# A nanobody against a UPF0033 domain-containing protein

The nanobody covered a loop and two helical stretches of its target, a UPF0033 domain-containing protein. This surface mixes leucine, proline, isoleucine and phenylalanine with charged and polar side chains. All structures and outcomes here were predicted rather than measured, and real binding may differ.

Target: MSDADSRLDAGAESPVFDQDVDASGLTCPLPILRAKKALAQMESGQVVRVITTDRNAIRDFQAFARQTGNALVAQQEADGRCVHFLRRR

Starting nanobody: QWQLVESGGGLVQAGGSLRLSCTASGFTSPPDAEGWYRQTAGNEREWVAFIDSGDFMFYADSVEGRFTISRDNAKNTVYLQMNSLKPEDTAVYYCAAIKFSKSKYKFKRYWGQGTPVTVSS

Numbering is sequential along each chain, not by an antibody scheme. Every mutation was made in the binder, always on the best version so far, called the working design.

## 1. Positions 54 and 58

Mutating glycine 54 to aspartate and phenylalanine 58 to leucine, both in CDR2, was predicted to boost binding. Asp54 added a salt bridge to target Lys36, already paired with binder Asp52. The smaller Leu58 gave up target Ala63 but kept Ile32, Phe64 and Gln67. Either mutation could have helped, and both entered the working design.

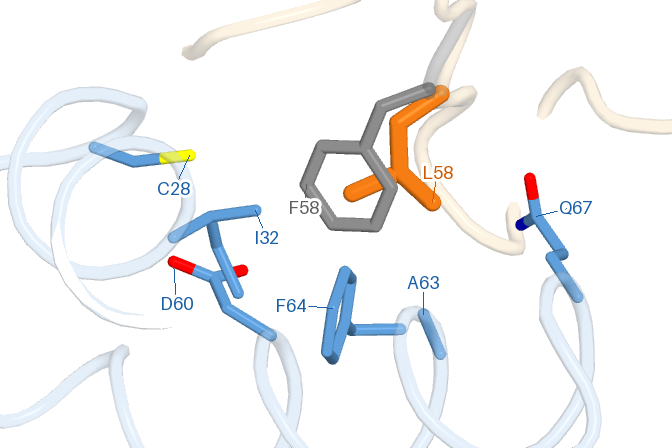
Phenylalanine 58 (gray) to leucine (orange), with target residues including Ile32, Phe64 and Gln67 in blue. These views use one predicted model apiece and draw its polar contacts as dashes; some don't hold up in repeat predictions, and the text doesn't count them.

## 2. Positions 33 and 58

Alanine 33 to tryptophan with leucine 58 to tyrosine gave a far poorer predicted binder. In CDR1, Ala33 had only grazed target Leu33, whereas Trp33 met Leu26, Leu30 and Arg34. Tyr58 left the leucine's site for target Leu33 and Lys37. The nanobody sat differently, perhaps unable to fit the added bulk, and the variant was dropped.

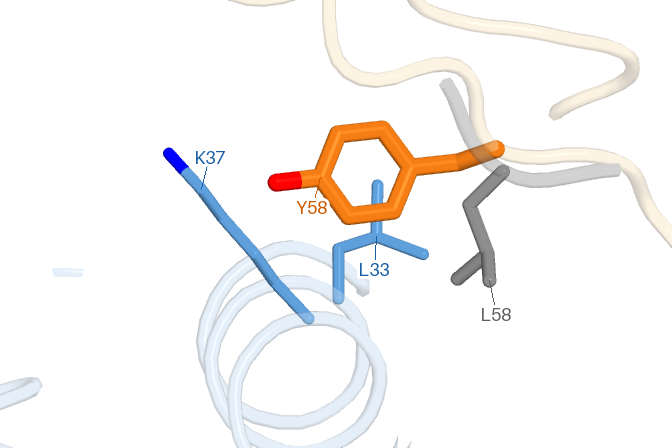
Leucine 58 to tyrosine near target Leu33 and Lys37, with the old binder superimposed on the new pose.

## 3. Positions 56 and 98

The predicted effect of phenylalanine 56 to tryptophan and isoleucine 98 to tyrosine was negative. Trp56 traded target Lys36 for Ile32 and Gln67, while binder Leu58 lost target Ile32 and Phe64, suggesting competition for space. In CDR3, Tyr98 added target Leu33. Neither was kept.

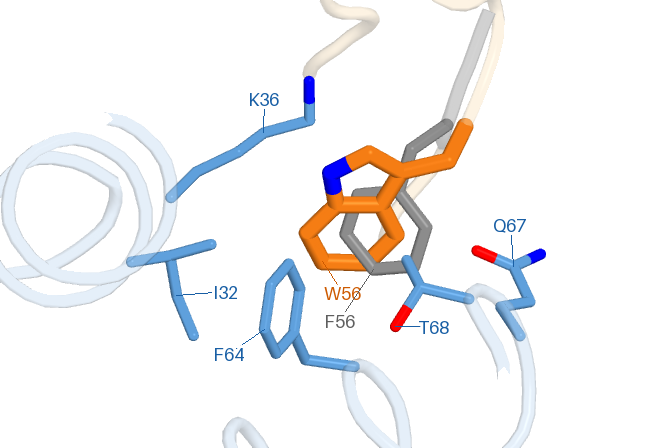
Phenylalanine 56 to tryptophan near target Ile32, Lys36 and Phe64, with the old binder overlaid on the new pose.

## 4. Positions 33 and 98

With alanine 33 to glycine and isoleucine 98 to proline, the variant was predicted to bind worse. Gly33 made no lasting contact, and Pro98 kept target Leu30 but lost Pro29. Both residues also alter backbone flexibility, which may have unsettled the loops.

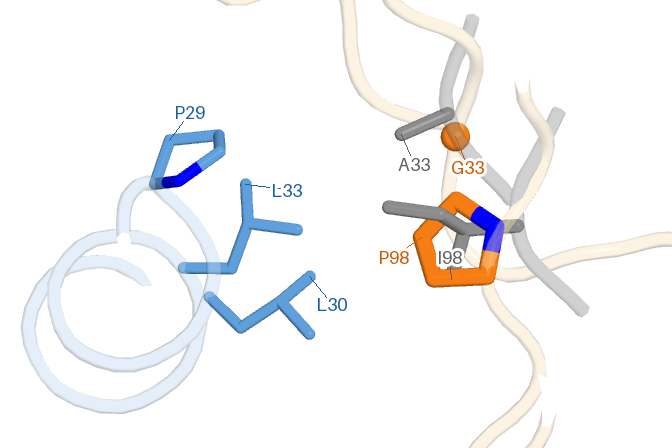
Isoleucine 98 to proline and alanine 33 to glycine, with target Pro29, Leu30 and Leu33.

## 5. Positions 56 and 100

Phenylalanine 56 to tyrosine and phenylalanine 100 to tryptophan were together predicted to diminish binding. Tyr56 retained target Lys36, Phe64 and Thr68. Position 100 moved from target Leu30 and Leu33 to Arg34 and Lys37, possibly sacrificing useful hydrophobic packing.

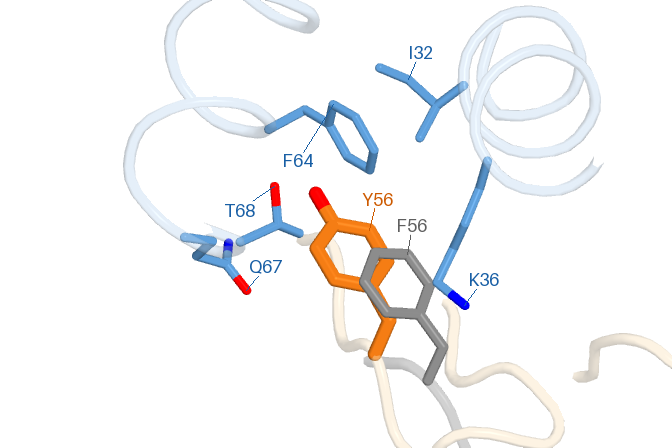
Phenylalanine 56 to tyrosine beside target Lys36, Phe64 and Thr68.

## 6. Positions 59 and 105

Changing tyrosine 59 to tryptophan and tyrosine 105 to aspartate was predicted to be damaging. The backbone hydrogen bond at position 59 switched from target Gln67 to Arg59, and Asp105 gained one to target Arg34. Binder Phe50 and Asp52 lost packing against target Ile32 and Leu33, which may have outweighed that gain.

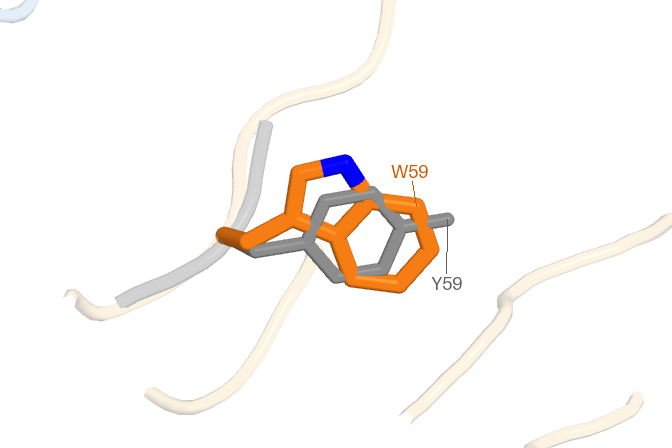
Tyrosine 59 to tryptophan, with the old binder overlaid on the new pose and no target residue near enough to draw.

## 7. Positions 58 and 109

Reverting leucine 58 to phenylalanine while mutating arginine 109 to histidine produced a poorer predicted binder. The pose shifted, leaving Phe58 with only target Ile32. His109 lay against target Leu30, without the hydrogen bond that the longer arginine had made to Thr27.

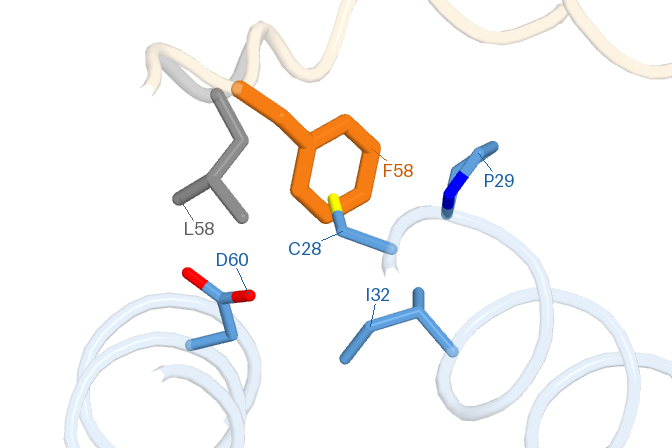
Leucine 58 to phenylalanine near target Cys28, Pro29, Ile32 and Asp60, with the old binder superimposed on the new pose.

## 8. Positions 56 and 105

Phenylalanine 56 to arginine with tyrosine 105 to phenylalanine had a strongly negative predicted effect. Arg56 lost target Phe64 and Thr68 and touched only Lys36, another positive charge. Position 105 merely brushed target Arg34 before and after, so Arg56 seemed the likelier cause.

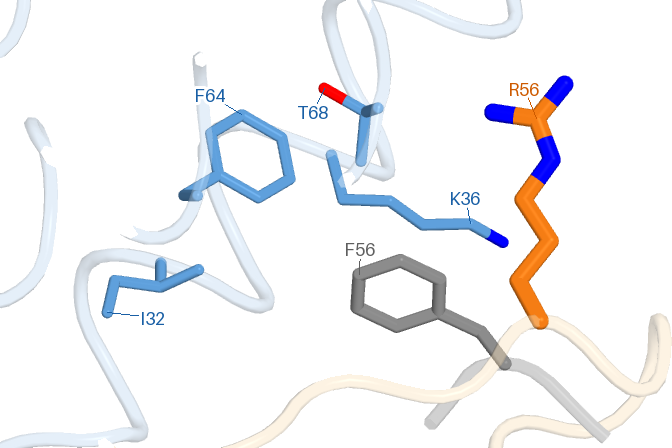
Phenylalanine 56 to arginine, with target Ile32, Lys36, Phe64 and Thr68.

## 9. Positions 56 and 109

Pairing phenylalanine 56 to arginine with arginine 109 to glutamate was predicted to diminish binding. Arg56 again lost target Phe64 and Thr68, and Glu109 gave up the bond to target Thr27. The contacts did not explain why the penalty was smaller than in variant 8.

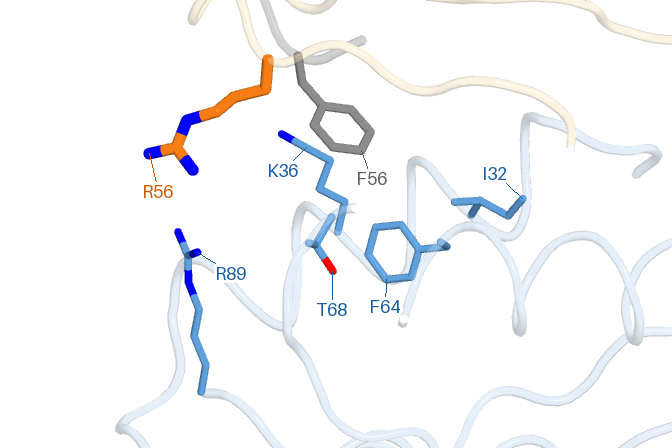
Phenylalanine 56 to arginine among target Lys36, Phe64, Thr68 and Arg89.

## 10. Positions 52 and 104

The variant carrying aspartate 52 to tryptophan and lysine 104 to tryptophan was predicted to bind worse. Trp52 rested against target Leu33 and Lys36 but, being uncharged, forfeited the salt bridge. Trp104 engaged target Arg34 and Lys37 more than the lysine had, apparently without compensating.

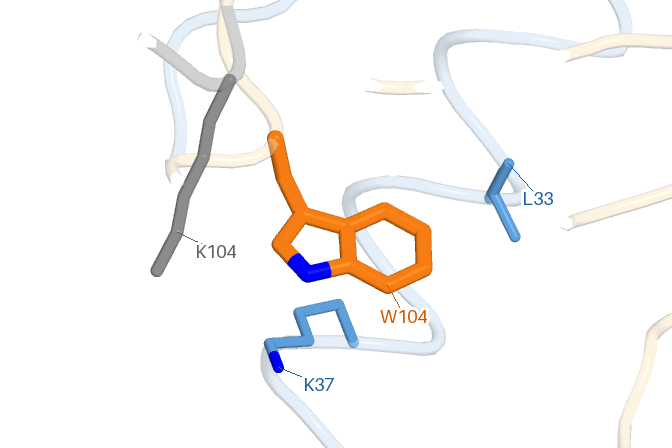
Lysine 104 to tryptophan near target Leu33 and Lys37.

## 11. Positions 54 and 59

For aspartate 54 to serine with tyrosine 59 to phenylalanine, the predicted effect was negative. Phe59 preserved the backbone hydrogen bond to target Gln67, whereas Ser54 lost the salt bridge to target Lys36, suggesting that the charge mattered. Variant 1 remained the working design.

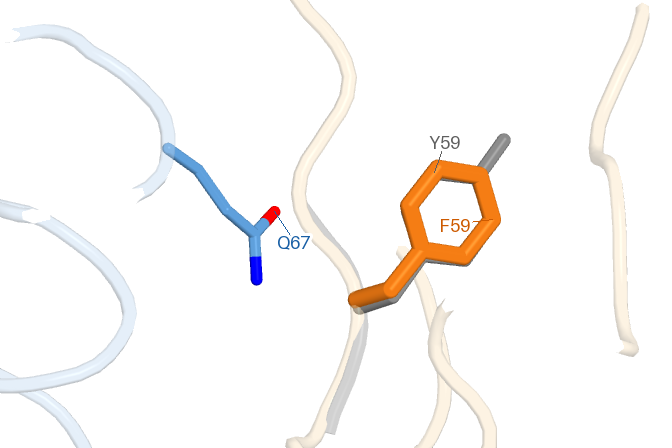
Tyrosine 59 to phenylalanine beside target Gln67.

## 12. Positions 32 and 33

Mutating aspartate 32 to glutamate and alanine 33 to leucine was predicted to be advantageous. Neither acid at position 32 made a stable contact. Binder Leu33 settled against target Pro29 and Leu33, plausibly filling space that alanine had left open, although contacts with target Cys28 were lost elsewhere. Both mutations were carried forward.

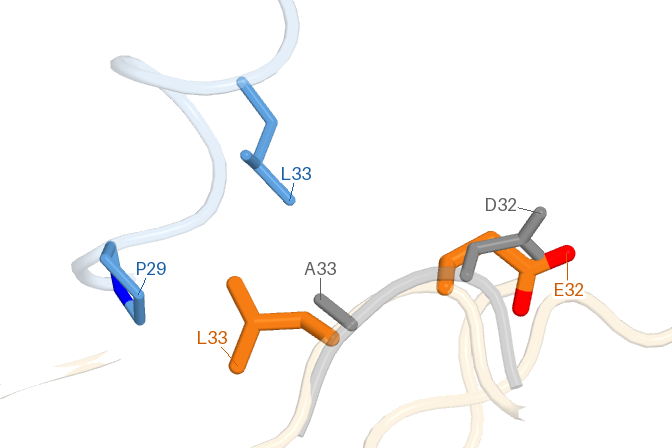
Alanine 33 to leucine and aspartate 32 to glutamate, with target Pro29 and Leu33.

## 13. Positions 34 and 98

Glutamate 34 to isoleucine with isoleucine 98 to serine gave a better predicted binder. Position 34 had no persistent target contact in either form, and Ser98 only skimmed target Leu30, where isoleucine had packed. Binder Trp47 gained target Pro29, but the contacts offered no clear explanation. This became the working design.

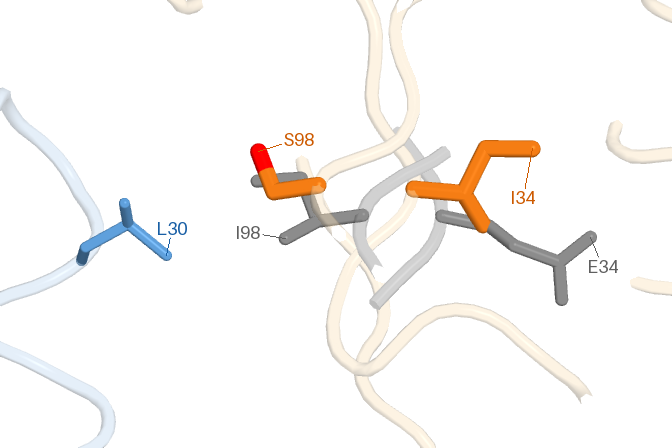
Isoleucine 98 to serine and glutamate 34 to isoleucine, with target Leu30.

## 14. Positions 32 and 33

Changing glutamate 32 to alanine and leucine 33 to tyrosine was predicted to be damaging. Position 32 stayed marginal. Tyr33 added target Leu30 to the leucine's contacts, but binder Trp47 lost target Pro29, hinting that the ring disturbed nearby packing. The variant was set aside.

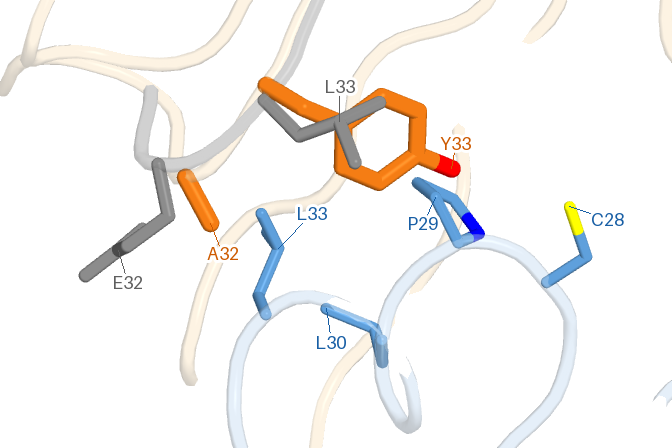
Leucine 33 to tyrosine and glutamate 32 to alanine, near target Pro29, Leu30 and Leu33.

## 15. Positions 50 and 109

With phenylalanine 50 to tryptophan and arginine 109 to lysine, the nanobody was predicted to bind far worse. Trp50 kept target Pro29 but lost Ile32. Arg109 had hydrogen-bonded to both target Thr27 and the Cys28 backbone; lysine, despite its matching charge, made neither bond.

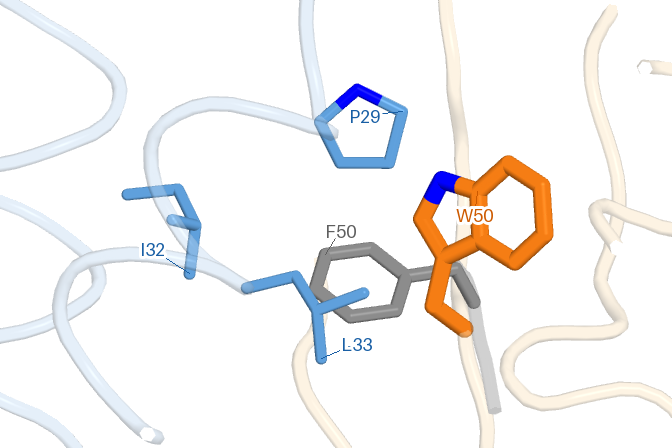
Phenylalanine 50 to tryptophan, with target Pro29, Ile32 and Leu33.

## 16. Positions 32 and 56

Glutamate 32 to valine with phenylalanine 56 to aspartate was predicted to diminish binding sharply. Val32 gained packing against target Leu33, and Asp56 formed a salt bridge with target Lys36. Losing the ring's cover over target Phe64 and Thr68 probably outweighed both gains.

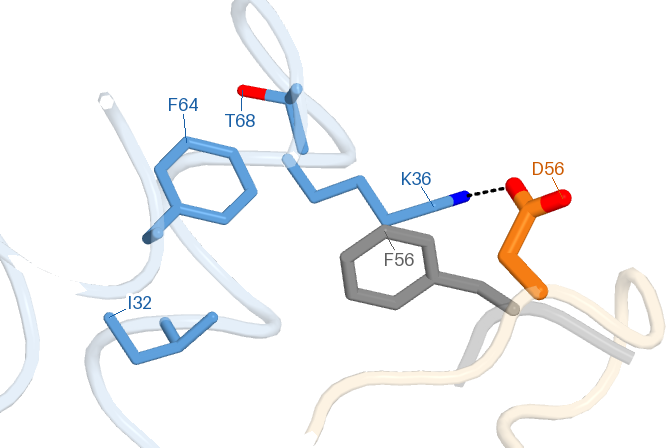
Phenylalanine 56 to aspartate beside target Lys36, Phe64 and Thr68.

## The final design

Variant 13 was the best overall and was predicted to bind far better than the starting nanobody. Its new residues were Glu32, Leu33, Ile34, Asp54, Leu58 and Ser98.

Final sequence: QWQLVESGGGLVQAGGSLRLSCTASGFTSPPELIGWYRQTAGNEREWVAFIDSDDFMLYADSVEGRFTISRDNAKNTVYLQMNSLKPEDTAVYYCAASKFSKSKYKFKRYWGQGTPVTVSS

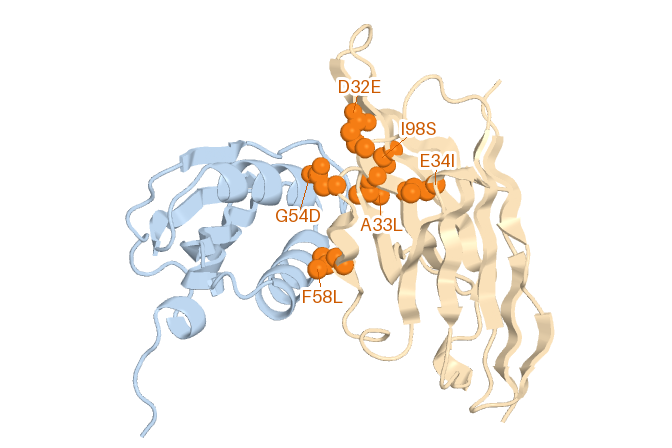
The final complex, with the target pale blue, the binder pale orange and the mutated side chains as orange spheres.

## What this target wants from a binder

Because mutations came in pairs, preferences at single positions are inferences. The predictions favored closely fitted hydrophobic side chains: binder Phe50 over target Pro29 and Ile32, binder Phe56 and Leu58 around target Phe64, and a medium-sized leucine at binder position 33. Framework Trp47, never varied, also packed against the target and hydrogen-bonded to its Asp60.

Among polar contacts, the predictions favored aspartates at binder positions 52 and 54, facing target Lys36, and arginine at 109, reaching target Thr27 and the Cys28 backbone. Binder Ile34 and Ser98 were favored as a pair, for unclear reasons.

The predictions argued against charge at binder position 56, larger rings at 50 or 56, aromatics at 33 or 58, and replacing Asp52, Asp54 or Arg109. Extra bulk or a new salt bridge was generally a poor trade when it cost the hydrophobic packing on target Ile32 and Phe64.